Interviewer: The most distinctive residue at this site is a histidine of the target's HExxH motif, the zinc-binding signature of many metallopeptidases. The target is an ImmA/IrrE family metallo-endopeptidase from Galactobacter valiniphilus, and the sequence shown may be one domain of it. The binder is a 94-residue minibinder.

Target sequence: MRWLSGVDHIVMPLTPGLHGLTDGRTFIATRIGLTKTEEGCAVMHEIVHVLLGHDGHQPQAIEREVREIAAQMLIPIGELEKELCWASSEGELADSLGVTVAVLRDRLNLPDARALMERAHFQEWT
Starting binder: SEEMKKVFEELEEELKEVLKSDDEKVVDEFLVEVLKEFGKLDKELAEEIAEGIKKAKTLRQKKRYAIITLKDFKALFKQKELQENFGDGNVYEQ

Modelled complex:
Amino acid sequence: MRWLSGVDHIVMPLTPGLHGLTDGRTFIATRIGLTKTEEGCAVMHEIVHVLLGHDGHQPQAIEREVREIAAQMLIPIGELEKELCWASSEGELADSLGVTVAVLRDRLNLPDARALMERAHFQEWT
Amino acid sequence: SEEMKKVFEELEEELKEVLKSDDEKVVDEFLVEVLKEFGKLDKELAEEIAEGIKKAKTLRQKKRYAIITLKDFKALFKQKELQENFGDGNVYEQ
Repeated sequence: MRWLSGVDHIVMPLTPGLHGLTDGRTFIATRIGLTKTEEGCAVMHEIVHVLLGHDGHQPQAIEREVREIAAQMLIPIGELEKELCWASSEGELADSLGVTVAVLRDRLNLPDARALMERAHFQEWT
Repeated sequence: SEEMKKVFEELEEELKEVLKSDDEKVVDEFLVEVLKEFGKLDKELAEEIAEGIKKAKTLRQKKRYAIITLKDFKALFKQKELQENFGDGNVYEQ
């Protein structure tokens, strides 16, 4: 995934709290010092922008859709199903799936994940 | 502030012309200008970015750093002036 044709990955200093950015066409930049999990999530988010041809600032609704697409690509429903029953916390589930908690939350809010949790009589961690 | 919105608008217009240039000095001068404004918000980060940019060996790489640095400057401004939290869900800029 990292090596889409014609898209380079640059690691460099960025504002703390900003994990990634892209021009939507030729490169993705990620912040130096991210964990491997954080970098992977940032790369996927920016790749979705590139795949959708976004070459500028996007409205909040579109950014939400990008987060939803990235979460689905990072957490296929089958992988969620396998790991859901073993996790004793949100953080443990995110760790086992190799994603950040924010990405996991984006995934769990989608209709297919909600249906999965309902069928399993899943109760969210408290 | 309205003054910073004007600065960003001017820098974005300037970047369009900078990206069309074949002269490395044009790109270098733009980077100096952006990092100067960036440094008003965070001097240490601007200096760190400036050091990283010295690794650029080609006009193409310098142009990419110009794009990255302006986008990062906008993100820093949003963080500091608008008090936007860059949580996991909002840690990306386009």

How does the binder meet that histidine, and what else does it touch?

Designer: The histidine is target H45, and the binder reaches it with Y92, in its C-terminal loop, which also packs against target H19 and A42. Most of the interface, though, comes from helix 4 of the binder. There R60 and R64 form salt bridges with target D8, I68 sits among M12, L21, F27 and A29, and D72 hydrogen-bonds to T15. Helix 3 adds L45, E48 and I49 against target T15 and P13. All of this is modelled: the structures are predicted, and a computation, not an experiment, judges how each change affects binding.

Interviewer: Take K74H first. Does this variant gain or lose affinity compared with the template, the best design so far?

Designer: K74 is on helix 4 and has no steady contact with the target. The variant is predicted to lose a great deal of affinity, so the template stays as it is. H74 does pack on target H57 and hydrogen-bond to it, while binder I49 loses its packing on P13. The new contact evidently doesn't compensate, but the contacts alone don't explain so large a drop.

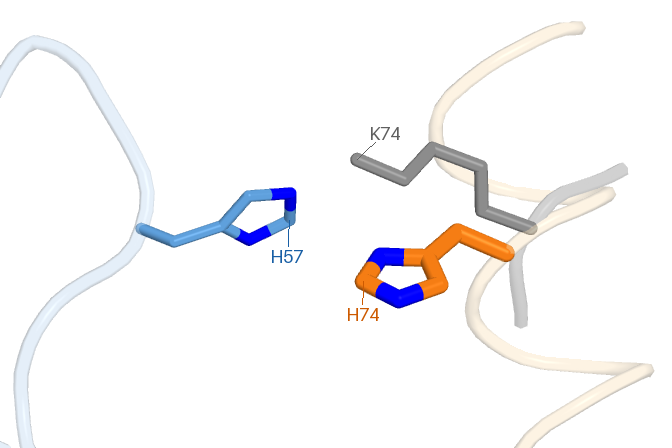
K74H in close-up near target H57, with the old side chain in gray, the new one in orange and the target in blue. Only one of the repeated predictions is pictured each time, with dashes for its possible hydrogen bonds; the description keeps to bonds found in a majority of the models.

Interviewer: Next is Q79L, also on helix 4. Does it weaken or strengthen the association with the target?

Designer: Q79 uses its side chain to hydrogen-bond to the backbone of target P16. The predicted effect of the substitution is a strong weakening, and the template is kept. The model doesn't settle on a reliable placement for the variant, so there are no new contacts to read. A likely reason is polarity: leucine's side chain cannot make the hydrogen bond that glutamine makes.

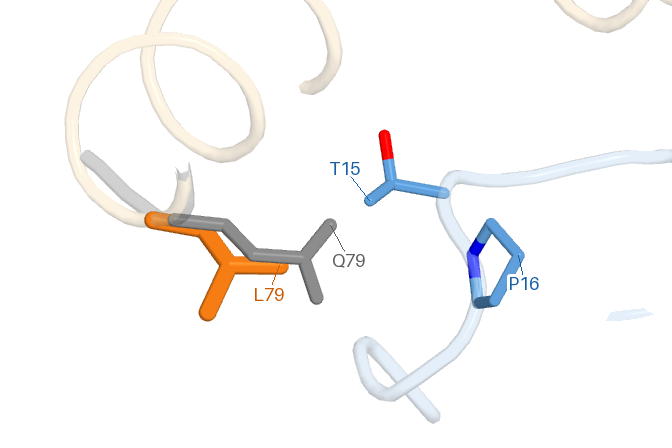
Q79L beside target T15 and P16, with the variant laid onto the earlier design's pose.

Interviewer: Is the K71Y variant worth pursuing for binding?

Designer: K71 lies along helix 4 and packs on target L21. On the predictions, no: the variant binds far worse and is set aside. The binder shifts in its pose, and Y71 is left with only a faint contact to L21. The bulkier ring may not fit this version of the interface, though that is an inference from size alone.

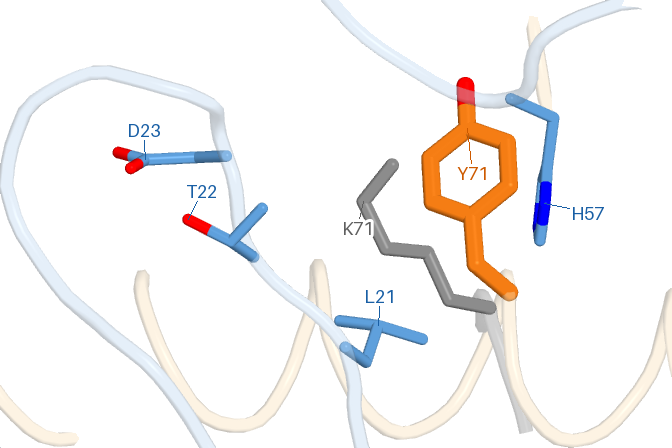
K71Y in close-up, with target L21, T22, D23 and H57.

Interviewer: What about K71R, which keeps the positive charge? Does it gain or lose affinity?

Designer: The starting point is the same, K71 against target L21. The variant is predicted to lose affinity, again by a large margin, and the template doesn't change. No dependable pose emerges for R71, so the contacts can't say why. Keeping the charge is evidently not enough.

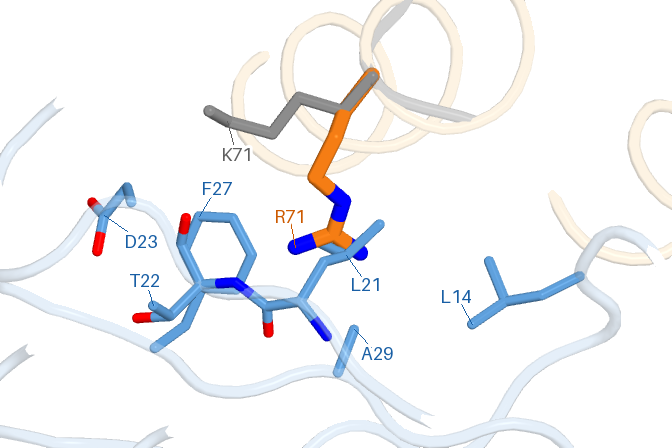
K71R near target L14, L21, T22, D23, F27 and A29, laid onto the earlier design's pose.

Interviewer: Now three substitutions together, K71N + Q79N + Q94Y. Do they weaken or strengthen the association?

Designer: K71 packs on target L21, Q79 hydrogen-bonds to the backbone of P16, and Q94, near the end of the C-terminal loop, only grazes T22. Together the changes are predicted to weaken binding, plainly but not drastically, so they aren't carried forward. N79 keeps the hydrogen bond to P16. N71 nearly loses L21, Y94 makes only slight contact with target E46, and the pose shifts. The shorter side chain at 71 may give up packing, but the trio doesn't show which change costs the most.

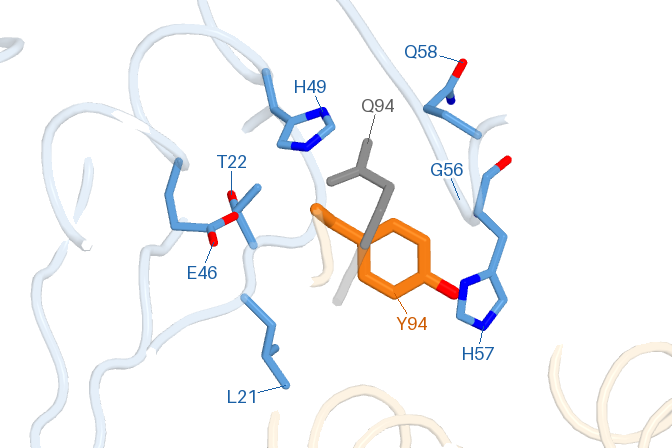
Q94Y in close-up, with target L21, T22, E46, H49, G56, H57 and Q58.

Interviewer: R64Q + T69I removes a charge facing target D8. Is this variant worth pursuing?

Designer: R64 packs on target D8 and F27, forms a salt bridge with D8 and hydrogen-bonds to the backbone of T26. T69, further along helix 4, has no steady contact. Yes, the pair is predicted to bind better, and it becomes the new template. Q64 hydrogen-bonds to D8 and T26, including T26's backbone, and packs on I10 and F27. I69 lightly meets M12, and binder I68 adds packing on I10. Glutamine is polar enough to keep hydrogen bonds here without the charge, which may help, but the two substitutions aren't tested apart.

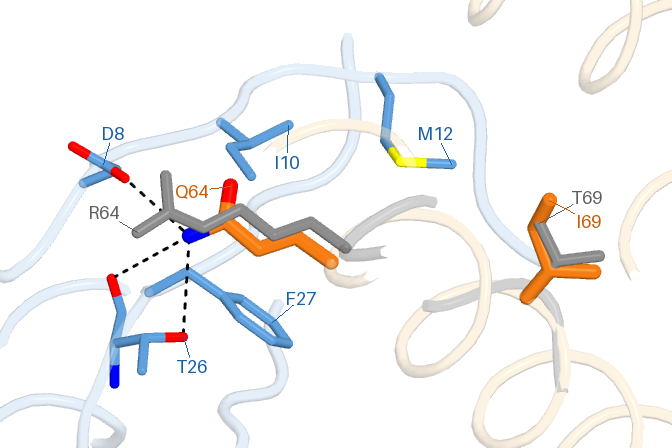
R64Q and T69I, with target D8, I10, M12, T26 and F27.

Interviewer: I68M swaps one hydrophobic residue for another. Does it gain or lose affinity?

Designer: I68 is the most buried-looking contact on helix 4, packing on target I10, M12, L21, F27 and A29. The variant is predicted to lose much of its affinity, and the template stands. The model finds no trustworthy placement for it. Methionine is longer and more flexible than isoleucine, so it may not fill this pocket as neatly.

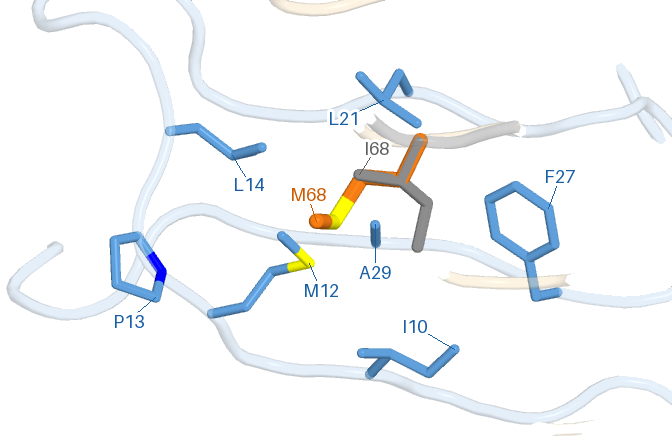
I68M among target I10, M12, P13, L14, L21, F27 and A29, laid onto the earlier design's pose.

Interviewer: Does F38V + L76I + Q94N weaken or strengthen the association?

Designer: F38, on helix 2, barely reaches target T15, and L76, on helix 4, packs on T15. In this template Q94 packs on H49, H54, G56 and Q58 and hydrogen-bonds to H49 and to the backbone of H54. The combined variant is predicted to bind less well, and it is dropped. I76 keeps its packing on T15, V38 touches nothing steadily, and N94 keeps a smaller set of contacts around H49 and G56. Binder D72 loses its packing on T15 and one of its hydrogen bonds there, and Q79 loses P16. The lost polar contacts fit the result, but no single substitution can be blamed.

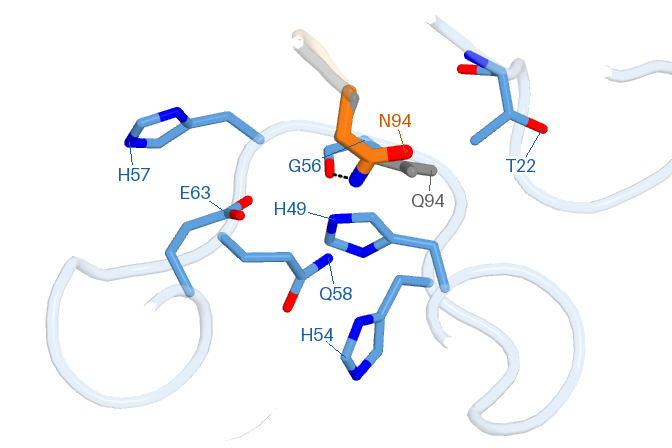
Q94N in close-up, with target T22, H49, H54, G56, H57, Q58 and E63.

Interviewer: M4K sits on helix 1. Is that variant worth pursuing?

Designer: M4 has no steady contact with the target. Not for binding: the prediction is essentially unchanged, and the template remains. K4 makes no steady contact either, which fits a position away from the interface.

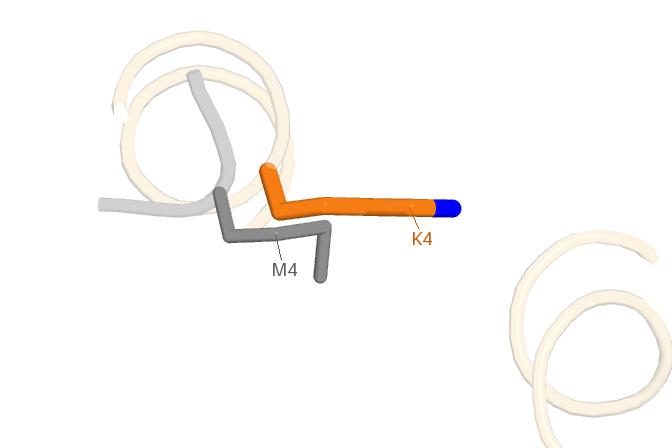
M4K in close-up, where no target residue is close enough to be drawn.

Interviewer: L76N puts a polar side chain where a hydrophobic one packs. Does it gain or lose affinity?

Designer: L76 packs on target T15 and makes no hydrogen bond. The variant is predicted to gain affinity, and it becomes the template. N76 still packs on T15 and adds a hydrogen bond to it. Since this is a single substitution, the gain belongs to it, and the likely reason is that a polar side chain suits a polar threonine.

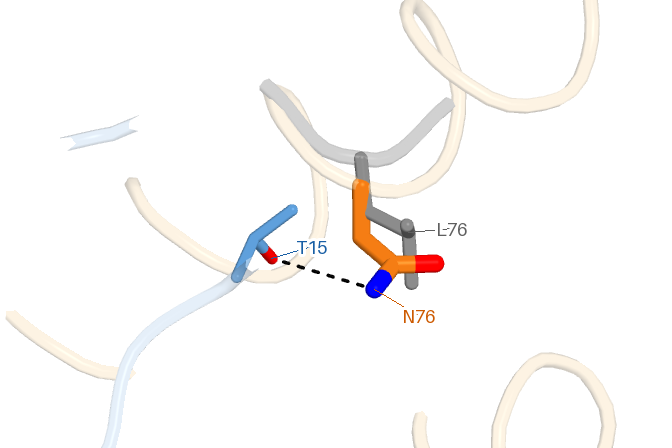
L76N in close-up, facing target T15.

Interviewer: K71Y returns, now as K71Y + K78R + Q94N. Does the association weaken or strengthen?

Designer: K71 packs on target L21. K78, on helix 4, and Q94 have no steady contacts in this template's pose. The prediction is neither: binding stays about the same, and the substitutions aren't kept. Y71 packs on L18 and L21, while R78 and N94 find nothing steady. The pose shifts and Q79 loses its hydrogen bond to P16. Gained packing and lost polarity may roughly cancel.

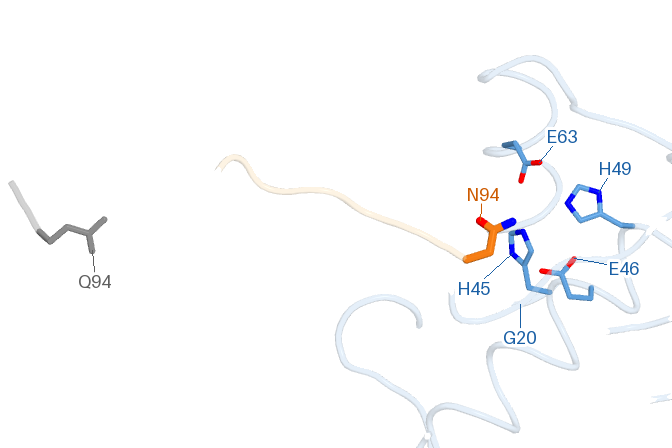
Q94N with target G20, H45, E46, H49 and E63, the old binder laid onto the new pose.

Interviewer: I67T + K71Y + K78R keeps two of those and changes I67 instead of Q94. Is it worth pursuing?

Designer: I67 packs on target F27, K71 packs on L21, and K78 has no steady contact. Yes, this variant is predicted to bind better, and all three substitutions enter the template. T67 still packs on F27. Y71 packs on L21 and G56 and hydrogen-bonds to D55, while R78 packs on H57. Q64 loses its hydrogen bond to T26 but keeps the one to that residue's backbone. Tyrosine can both pack and hydrogen-bond, which may be why it pays here, though the credit belongs to the set.

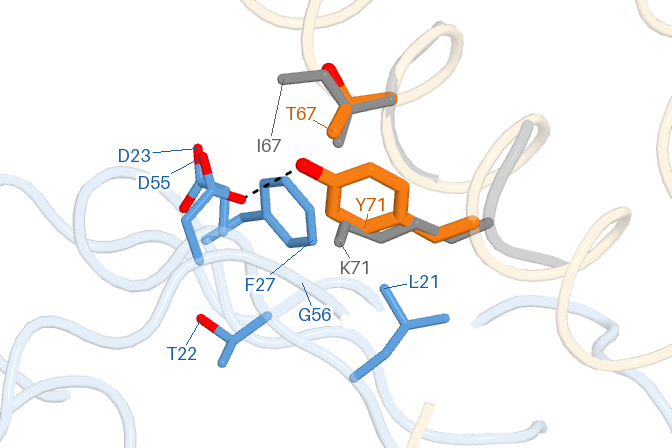
K71Y and I67T, with target L21, T22, D23, F27, D55 and G56.

Interviewer: On helix 3, does I49T gain or lose affinity?

Designer: I49 packs on target P13. Neither: predicted affinity is about the same, so the template is unchanged. T49 only lightly touches M12 and P13, the pose shifts, and binder Y92 loses its packing on H19, A42 and H45. The contacts suggest a loss that the prediction doesn't show, and nothing in them explains why.

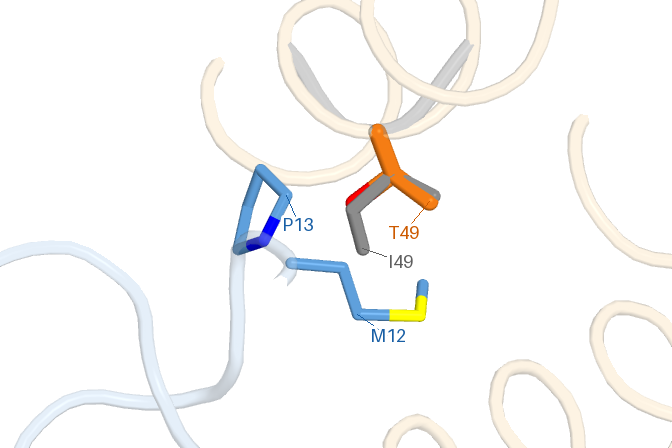
I49T in close-up, with target M12 and P13.

Interviewer: Does L45M + E93L + Q94N weaken or strengthen the association?

Designer: L45, on helix 3, packs on target P13, L14 and T15. E93, in the C-terminal loop, just brushes L18 and G20. Q94 packs on L21, G56 and H57, and its backbone hydrogen-bonds to H57. The prediction is no real change, and the template holds. M45 keeps P13 and L14 but loses T15. L93 packs on L18 and pairs backbone to backbone with G17, and N94 moves to L18 and the backbone of G20. Binder Y92 loses A42 and H45 as the pose shifts. The gains and losses may offset each other.

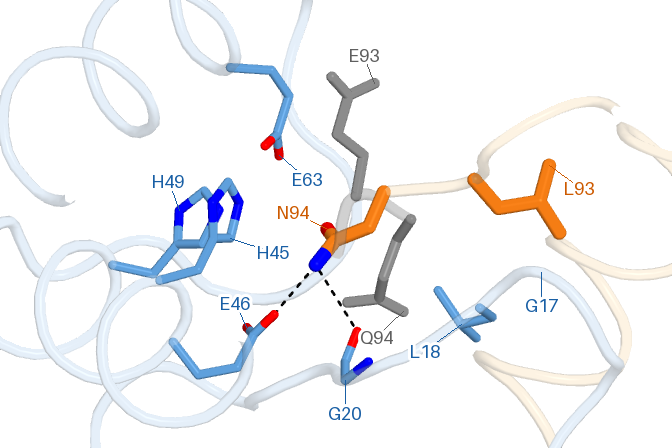
Q94N and E93L, with target G17, L18, G20, H45, E46, H49 and E63.

Interviewer: R60F + Q64N + D72N changes three polar positions on helix 4. Is it worth pursuing?

Designer: R60 forms a salt bridge with target D8 and hydrogen-bonds to the backbone of G6. Q64 hydrogen-bonds to D8 and to the backbone of T26, and packs on I10 and F27. D72 packs on L14 and T15 and hydrogen-bonds to T15, including its backbone. No, the variant is predicted to bind far worse, and it goes no further. F60 barely meets D8 and T26, and N64 keeps only F27. N72 still hydrogen-bonds to T15 and adds the backbone of P13. Losing the positive charge opposite D8 is a plausible part of the cost, but the three changes can't be separated.

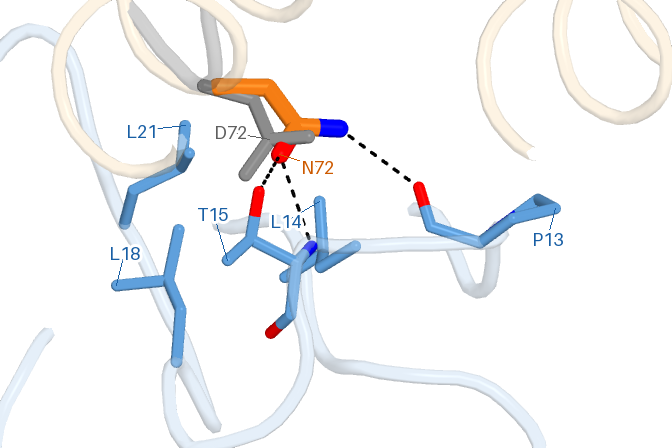
D72N in close-up, with target P13, L14, T15, L18 and L21.

Interviewer: Q64I + D72E makes one position hydrophobic and lengthens the other. Does it gain or lose affinity?

Designer: Q64 has the hydrogen bonds to target D8 and T26 just described, and D72 has those to T15. The variant is predicted to lose affinity, a plain loss, so the template stays. I64 packs on D8 and I10 but makes no hydrogen bond. E72 keeps D72's listed contacts. Elsewhere, N76 loses its packing on T15 and I68 loses L21. The missing polarity at 64 may contribute, though the pair leaves that unproven.

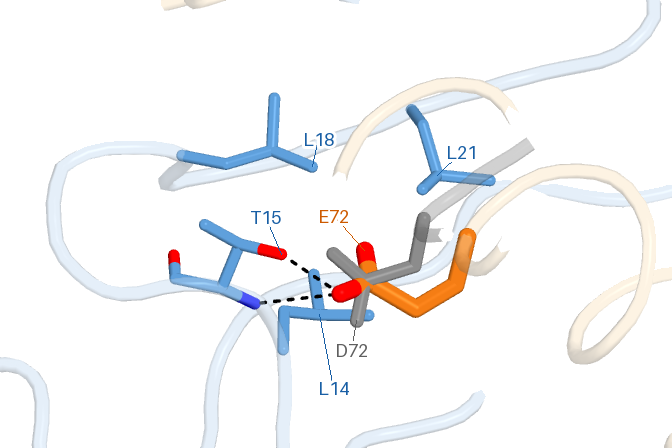
D72E in close-up, with target L14, T15, L18 and L21.

Interviewer: How about F38L + N76D + D88N? Do these weaken or strengthen the association?

Designer: F38 barely touches target T15, N76 packs on T15 and hydrogen-bonds to it, and D88, in the C-terminal loop, has no steady contact. The variant is predicted to weaken binding, and it isn't adopted. D76 keeps both contacts with T15, while L38 and N88 touch nothing steadily. Y71 loses its hydrogen bond to D55 and its packing on G56. The added negative charge at 76, close to binder D72, may be unfavorable, but this set doesn't isolate it.

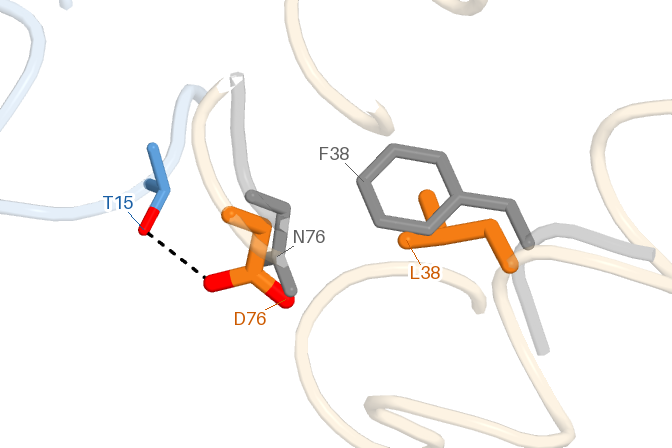
N76D and F38L in close-up, with target T15.

Interviewer: T67W + D72Q brings in a large aromatic. Is that variant worth pursuing?

Designer: T67 packs on target F27, and D72 packs on L14 and T15 with its hydrogen bonds to T15. No, it is predicted to bind worse, and the template is retained. W67 spreads over L21, T22, D23, F27 and G56. Q72 hydrogen-bonds to T15 and the backbone of P13. But the pose shifts, Y71 loses L21 and D55, and I49 loses P13. The large ring may crowd out Y71, so more contact at one position doesn't mean a better interface.

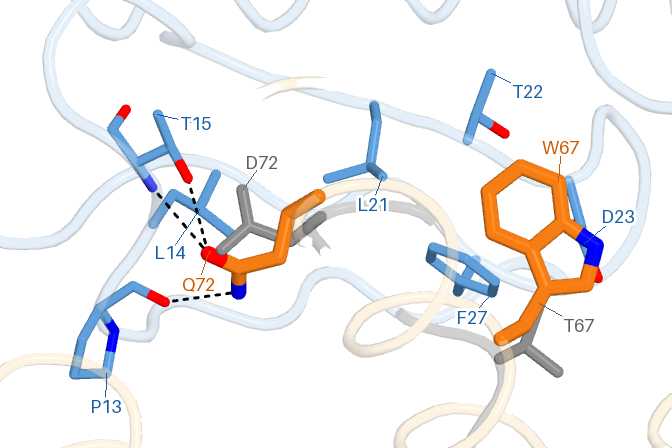
D72Q and T67W, with target P13, L14, T15, L21, T22, D23 and F27.

Interviewer: And I49Y + Q64F + N76M? Does affinity rise or fall?

Designer: I49 packs on target P13, Q64 hydrogen-bonds to D8 and the backbone of T26, and N76 hydrogen-bonds to T15. The variant is predicted to lose affinity heavily, and the template is left alone. No believable pose comes out, so the new contacts are unknown. Two polar side chains give way to hydrophobic ones, which may cost hydrogen bonds, but the three substitutions can't be told apart.

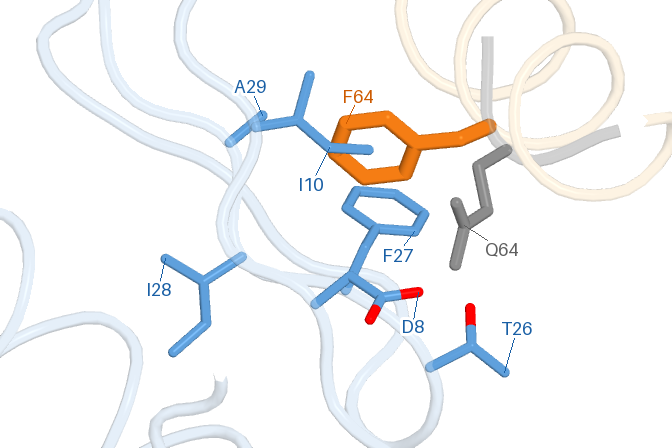
Q64F near target D8, I10, T26, F27, I28 and A29, laid onto the earlier design's pose.

Interviewer: Which design is best overall?

Designer: It is the template that includes I67T + K71Y + K78R, on top of R64Q + T69I and L76N. It is predicted to bind far better than the starting design, with a confidently modelled interface.

Final binder: SEEMKKVFEELEEELKEVLKSDDEKVVDEFLVEVLKEFGKLDKELAEEIAEGIKKAKTLRQKKQYATIILYDFKANFRQKELQENFGDGNVYEQ

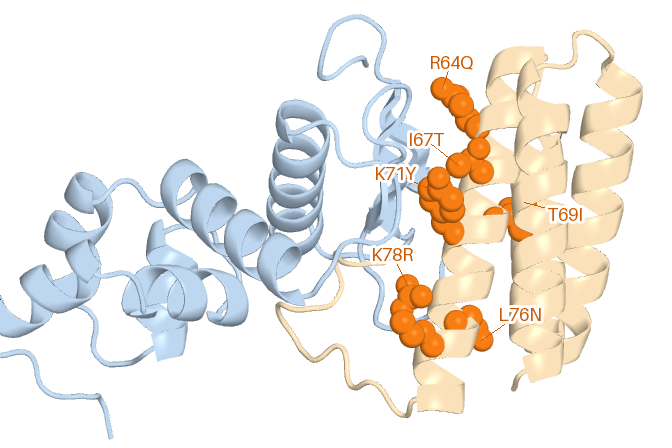
The whole final complex, with the target in pale blue, the binder in pale orange and the side chains that differ from the start as orange spheres.

Interviewer: What does this target want from a binder?

Designer: The predictions favor a helix that combines a hydrophobic core with well-placed polar side chains. At the core, position 68 favors isoleucine against target I10, M12, L21, F27 and A29; even methionine is predicted to be costly. Near T15, asparagine at 76 is the clearest lesson, because it improves the prediction on its own. At 79, a side chain that can hydrogen-bond to the backbone of P16 is favored over leucine.

Around D8 and T26, the best design pairs R60 with Q64. Variants with asparagine, isoleucine or phenylalanine at 64 all fare worse, but always alongside other changes. D72 is also best left alone on present evidence: asparagine, glutamic acid and glutamine there appear only in losing combinations, even though each keeps hydrogen bonds to T15.

Position 71 depends on its surroundings. Tyrosine is predicted to hurt the starting design, to be neutral in one later set and to belong to a winning one, where it reaches L21, G56 and D55. Threonine at 67 is part of that set, and the variant with tryptophan there does worse. On helix 3, position 49 tolerates threonine. In the loop, Y92 provides the contact with H45, but no substitution tests it.

What to avoid, then, is giving up polar contacts for bulk, or judging a substitution by its new contacts alone: H74 and W67 both gain contacts in variants predicted to bind worse.